Our target is a transcriptional regulator from Natranaeroarchaeum that contains a helix-turn-helix domain, and the sequence shown may be just one domain of the protein. The site is a largely helical surface, with hydrophobic side chains flanked by basic residues and loops.

The target: MSQVGHHAPLPEGITSPRAKLVYLHIAVSGGASVQELEQTLRMSKLALFGVLDSLESAGFISQVDHRYTCKT

The starting binder, an 82-residue miniprotein: ESSKKEKLEELEALMPALRSVMADIQKTPAFQRFVSSFKGGSDGDDDDDDDDADDDDDFDIAQLIRLFLTIYAKIQKKLKAL

The predicted pose of the binder on its target:
Amino acid sequence: MSQVGHHAPLPEGITSPRAKLVYLHIAVSGGASVQELEQTLRMSKLALFGVLDSLESAGFISQVDHRYTCKT
Amino acid sequence: ESSKKEKLEELEALMPALRSVMADIQKTPAFQRFVSSFKGGSDGDDDDDDDDADDDDDFDIAQLIRLFLTIYAKIQKKLKAL
Repeated sequence: MSQVGHHAPLPEGITSPRAKLVYLHIAVSGGASVQELEQTLRMSKLALFGVLDSLESAGFISQVDHRYTCKT
Repeated sequence: ESSKKEKLEELEALMPALRSVMADIQKTPAFQRFVSSFKGGSDGDDDDDDDDADDDDDFDIAQLIRLFLTIYAKIQKKLKAL
């Protein structure tokens, strides 16, 4: 049972600073593709897929057609 | 219009979250080593370097700072466009 802050832009379950930053970028952009994230954040695809898979597995983002959006 | 108010609220809520992430970065040993190199005459001459086995987080500190600055700049740009 979480404390309710439906305005909380950063869920408490994200622990890595890199994952937090990727999540915040997706939130700021209203969604982003992997290519957009790679170009804007200058992360390699390997690093980015690790972060995105972690966030998606935890339920913080969803993927449709290579495009990620925030769930919470 | 009304969507401007929603965007403003989202952007303003993102700034405290972004500042919180920078605070977390500043607590890491990697950031502390980065700051020590900035102090210039740092005595990092101790070359004993590191017995720290877990350097993976450390070598990413410049990337983390770059990510932070990129998101900060994007938020500021969107705020100016409002």

Every structure and binding outcome here is computed; none is measured.

The binder engages through its first and third helices. On helix 1, Leu14 rests against the target's Pro9 and Val28, Leu18 meets Leu24, and Asp24 forms a salt bridge with Lys20. On helix 3, Leu67 and Ile71 cover the target's Leu21, while Lys74, Ile75 and Lys78 gather around Val28. A script picks mutations to the binder, and each candidate is compared with the running best, initially this starting design.

We begin with L18R and I71L, which are predicted to impair binding severely. The binder's Arg18 only grazes the target's Leu24, which Leu18 packed against. Leu71 shifts from Leu21 toward Leu24 and Val28, and helix 1 loses touch with Pro17. A charge probably suits this hydrophobic patch poorly, though either mutation could contribute.

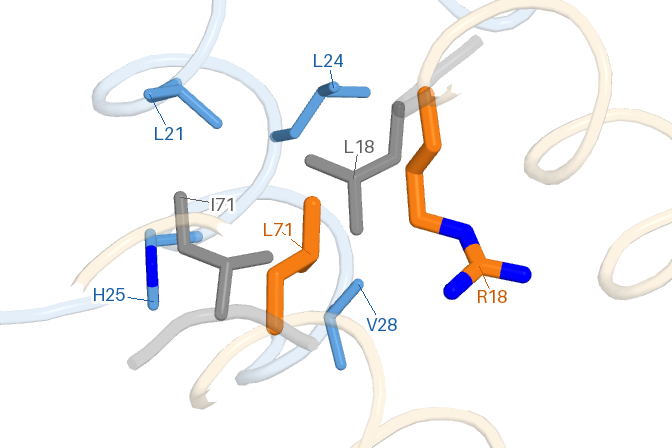
I71L and L18R near the target's Leu21, Leu24, His25 and Val28, with old side chains gray, new ones orange and target residues blue. Throughout, dashed lines are the polar contacts of just the one model drawn; the text counts only contacts that most of the models share.

With A17W and L18D, the binder is far less likely to bind, by the model. No reliable pose emerges, so we can only infer that a bulky indole and a carboxylate fit badly where alanine and leucine met the target's Leu24.

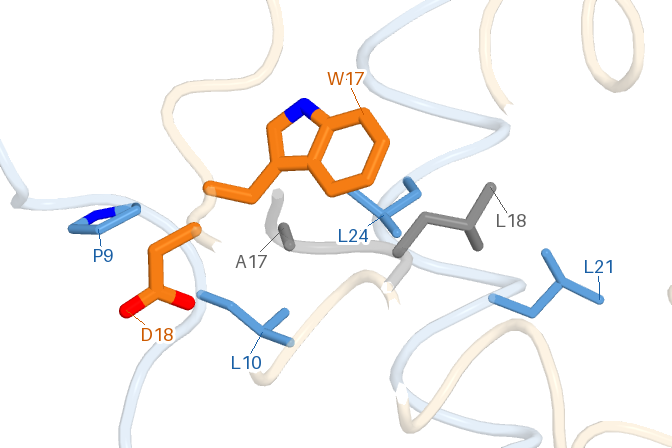
A17W and L18D beside the target's Leu10 and Leu24.

Next, I71T with K74L is predicted to improve binding. The binder's Thr71 keeps its predecessor's packing against the target's His25 and adds a hydrogen bond to it. Leu74 holds Val28, as lysine did, and also reaches Ser29. A hydroxyl for the imidazole and a nonpolar neighbor for the valine both seem apt, and this becomes the running best.

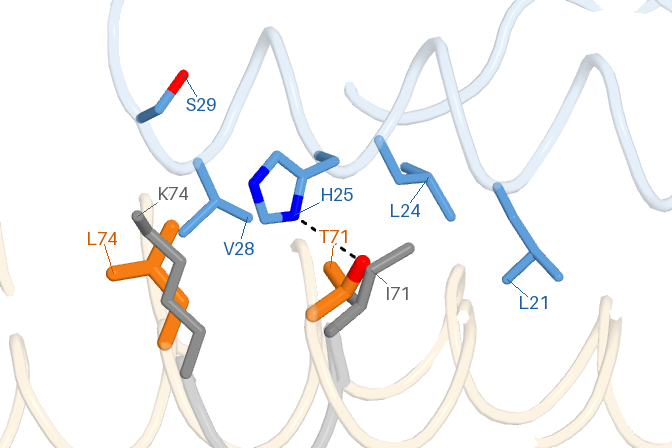
I71T and K74L with the target's Leu24, His25, Val28 and Ser29.

D24L and I75V are predicted to destabilize the complex. The binder's Leu24 lies against the target's Lys20 but cannot replace aspartate's salt bridge. Val75 still touches Val28, while Thr71 loses its hydrogen bond to His25. The missing polar interactions may explain the decline.

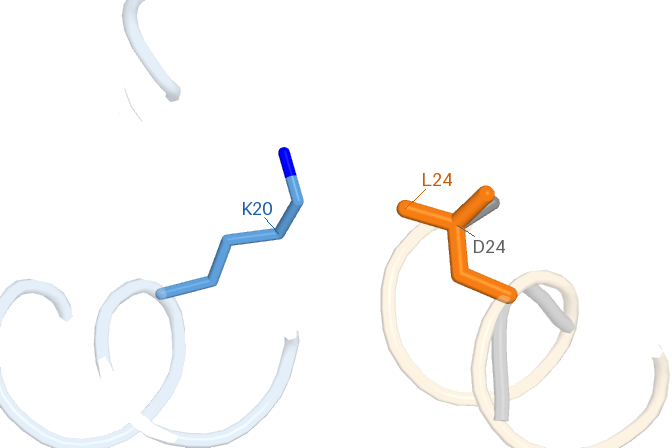
D24L next to the target's Lys20.

The candidate carrying E10R and D24E is predicted to bind more tightly. The binder's Glu24 preserves the salt bridge to the target's Lys20 and, being longer, also packs against Pro17. Position 10 has no stable contact before or after, though its charge reversal could matter. Both mutations carry forward.

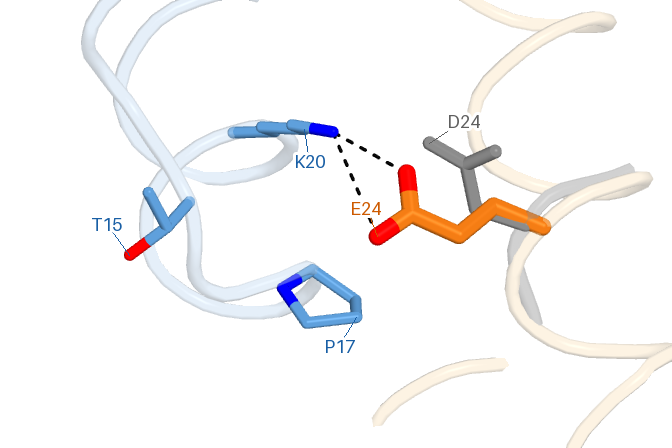
D24E with the target's Pro17 and Lys20.

Combining L18S, E24Q, L67D and K78V makes binding much less likely, by the model. The binder has no dependable placement. Plausibly, it gives up too much: leucine against the target's Leu24, the charge facing Lys20, and leucine against Leu21, Leu41 and Met43.

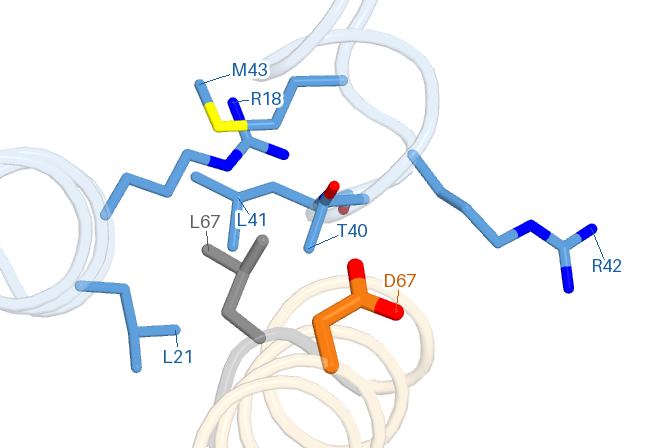
L67D among the target's Leu21, Leu41 and Met43.

D57E and R66H leave predicted binding essentially unchanged. The binder's Arg66 touched the target's Arg42; His66 keeps that contact, adds Leu41 and hydrogen-bonds to the backbone of Thr40. Position 57 loses a marginal brush with Arg18. The added contacts bring no clear benefit, and the running best stays.

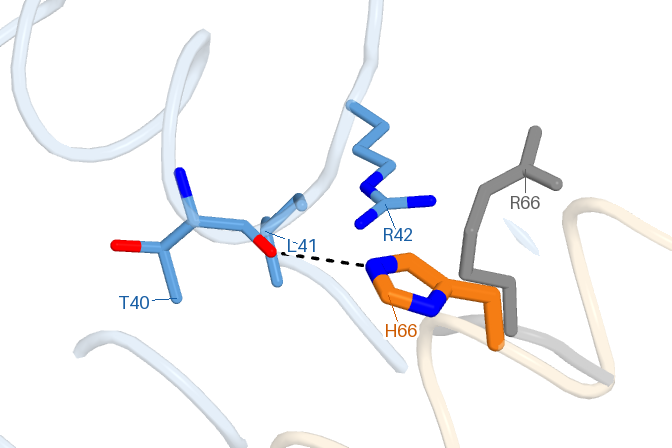
R66H alongside the target's Thr40, Leu41 and Arg42.

Together, A13Y, L14Y, L18A and F68I are predicted to destabilize the complex greatly. Both binder tyrosines leave the target's Pro9, and Ala18 scarcely reaches Leu24. Ile68 gains packing on Leu21, but Thr71 lets go of His25. The large rings and shortened side chain may unseat the helices.

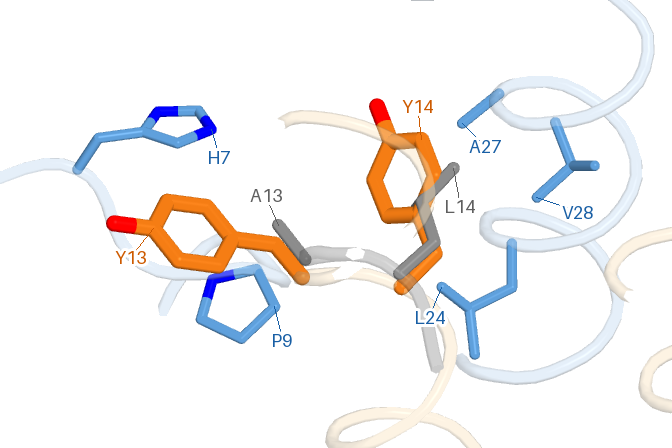
A13Y and L14Y near the target's His7, Pro9, Leu24 and Val28.

V21T plus L64Y is predicted to bind more weakly. The binder's Thr21 still meets the target's Pro17, Lys20 and Leu21, and Tyr64 still meets Arg18 and Leu21. The contacts don't explain this result, though hydroxyls may be costly in these nonpolar surroundings.

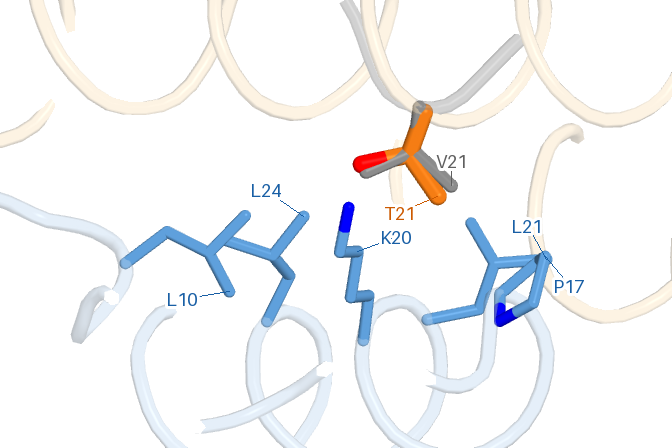
V21T with the target's Pro17, Lys20 and Leu21.

Now take Q63T and L74V, which are predicted to impair binding. The binder's Val74 retains the target's Val28 but loses leucine's contacts with His25 and Ser29, suggesting that reach matters. Thr63 also gives up glutamine's faint contacts with Arg18, Arg42 and Met43.

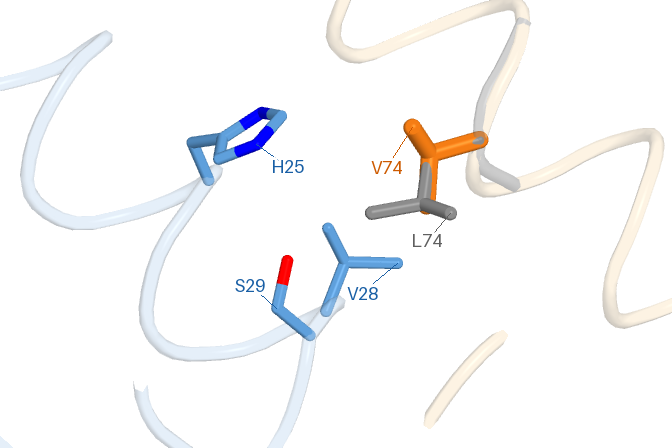
L74V facing the target's His25, Val28 and Ser29.

A candidate with L14N, I25L, D58N and Q63S is less likely to bind, by the model. The binder's polar Asn14 keeps the target's Val28 but abandons Pro9 and Ala27, the likeliest cost. Leu25 stays on Pro17, Ser63 settles against Met43, and position 58 loses a slight touch on Arg18.

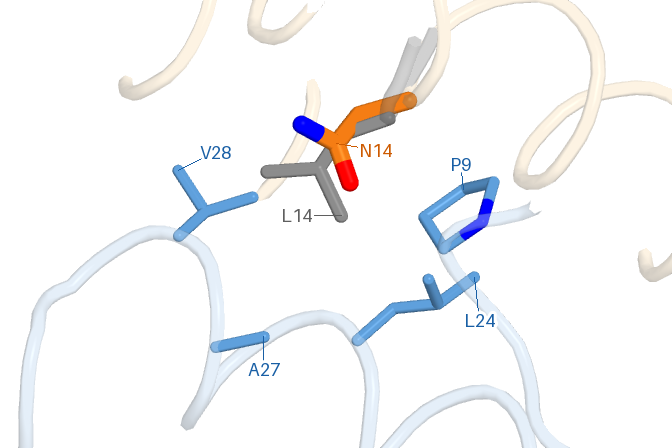
L14N near the target's Pro9, Ala27 and Val28.

D58P, L67K, L74I and I75M are predicted to weaken binding sharply. The binder's Lys67 retains leucine's partners and hydrogen-bonds to the target's Leu41 backbone, but brings a charge into a hydrophobic cluster, probably at a price. Ile74, like valine before it, holds only Val28, and Thr71's hydrogen bond disappears.

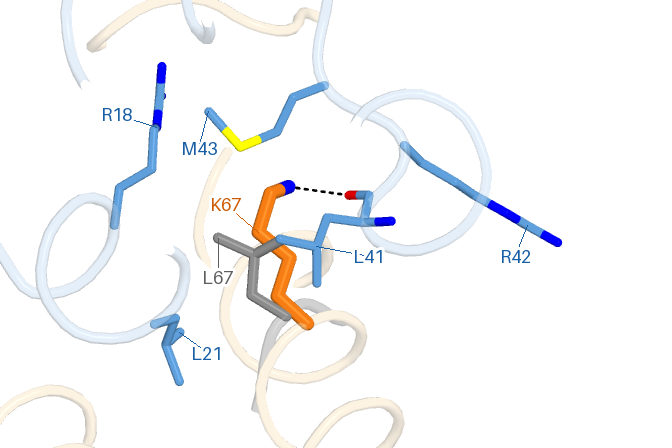
L67K among the target's Leu21, Leu41 and Met43.

With A13M, A17I, D57Q and T70N, the binder is predicted to bind far more weakly. Its Ile17 adds the target's Leu10, but Met13 and Leu14 both come away from Pro9, perhaps because larger side chains displace helix 1. Asn70 trades packing on Thr40 and Leu41 for a hydrogen bond to Thr40's backbone.

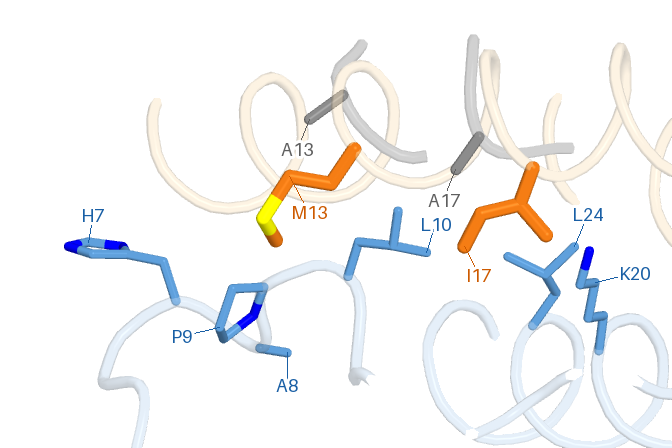
A17I and A13M beside the target's Pro9, Leu10 and Leu24.

L11P, L64W, L67Y and K78Q are predicted to destabilize the complex severely. The model cannot place this binder with confidence. Proline may disrupt helix 1, and aromatic rings may crowd the target's Leu21 where leucines sat comfortably.

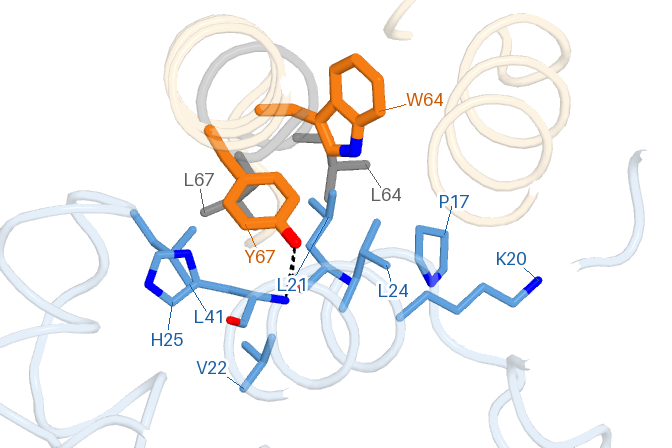
L67Y and L64W around the target's Leu21 and Leu41.

The set E6R, K7E, R66H and L67M is predicted to stabilize the complex. The binder's flexible, uncharged Met67 keeps the target's Leu21, Leu41 and Met43 and adds Arg18. His66 again bonds to Thr40's backbone. Positions 6 and 7 make no lasting contact, but Arg10 now hydrogen-bonds to the backbone of Ala27 and Val28, and Gln63 to that of Arg42. No single mutation can take the credit, and all pass into the running best.

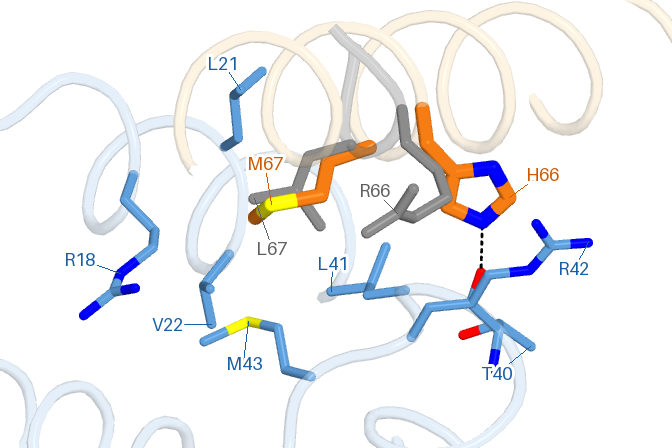
L67M and R66H with the target's Arg18, Leu21, Thr40, Leu41 and Met43.

Adding E9R, P16R, D43V and T70V makes the binder more likely to bind, by the model. Its Val70 rests on the target's Thr40, as threonine did, and the other mutated positions have no persistent contact. Ala13 regains Pro9, while Arg10's bond to Val28 lapses. The contacts explain little here; removing a proline may steady helix 1. These mutations are kept.

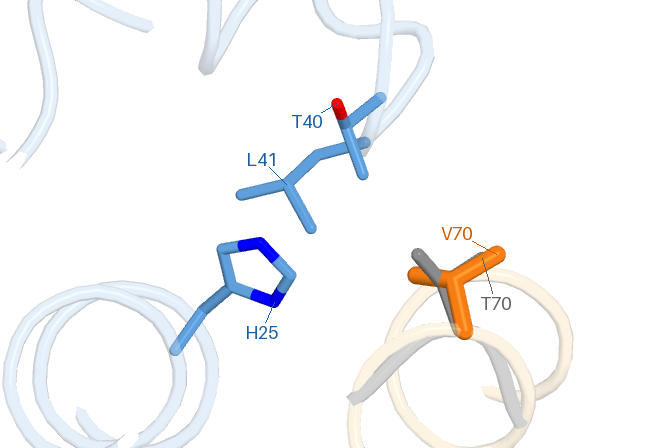
T70V near the target's His25, Thr40 and Leu41.

G44E and F68Y make no appreciable difference to predicted binding. The binder's position 44 has no steady partner either way, and Tyr68 merely skims the target's Leu21, as phenylalanine did. Neither is carried forward.

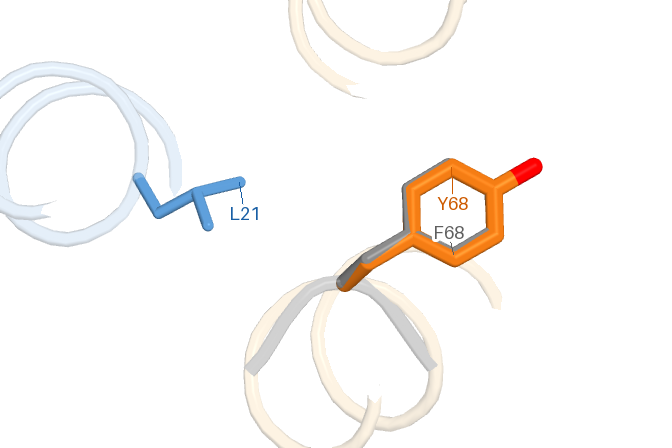
F68Y beside the target's Leu21.

The overall best therefore carries E6R, K7E, E9R, E10R, P16R, D24E, D43V, R66H, L67M, T70V, I71T and K74L. It is predicted to bind far more tightly than the starting design, with a confidently modelled interface.

Its sequence: ESSKKRELRRLEALMRALRSVMAEIQKTPAFQRFVSSFKGGSVGDDDDDDDDADDDDDFDIAQLIHMFLVTYALIQKKLKAL

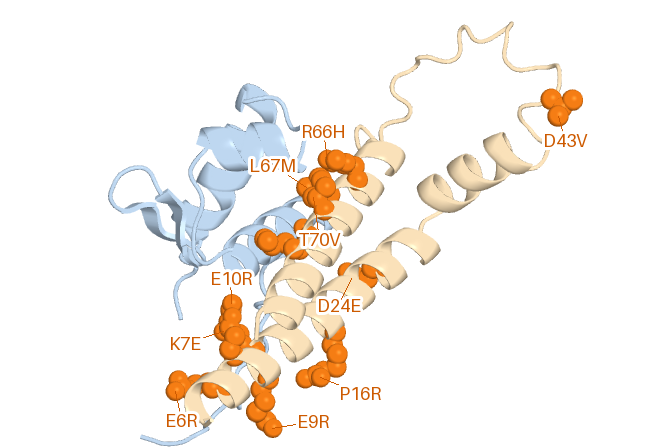
The final complex, with the target pale blue, the binder pale orange and side chains that differ from the start as orange spheres.

So what does this target want? Since mutations came in groups, these lessons are inferences. On the binder's helix 1, the predictions favor small residues at 13 and 17, leucines at 14 and 18, and valine at 21, covering the target's Pro9, Pro17, Leu21, Leu24 and Val28. They also favor an acid at 24, preferably glutamate, opposite Lys20.

On helix 3, they favor leucine at 64 and methionine or leucine at 67, for the target's patch around Leu21, Leu41 and Met43. Threonine at 71 offers His25 a hydrogen bond, and leucine at 74 spans Val28 and Ser29. At the edges, the binder's Arg10, Gln63 and His66 supply hydrogen bonds to the target's backbone.

The predictions argue against charge at binder positions 18 and 67, shorter or beta-branched replacements at 74, and a neutral residue at 24. They also discourage bulky rings in the closely packed center, and every candidate that replaces the binder's Leu18 is predicted to bind far more weakly.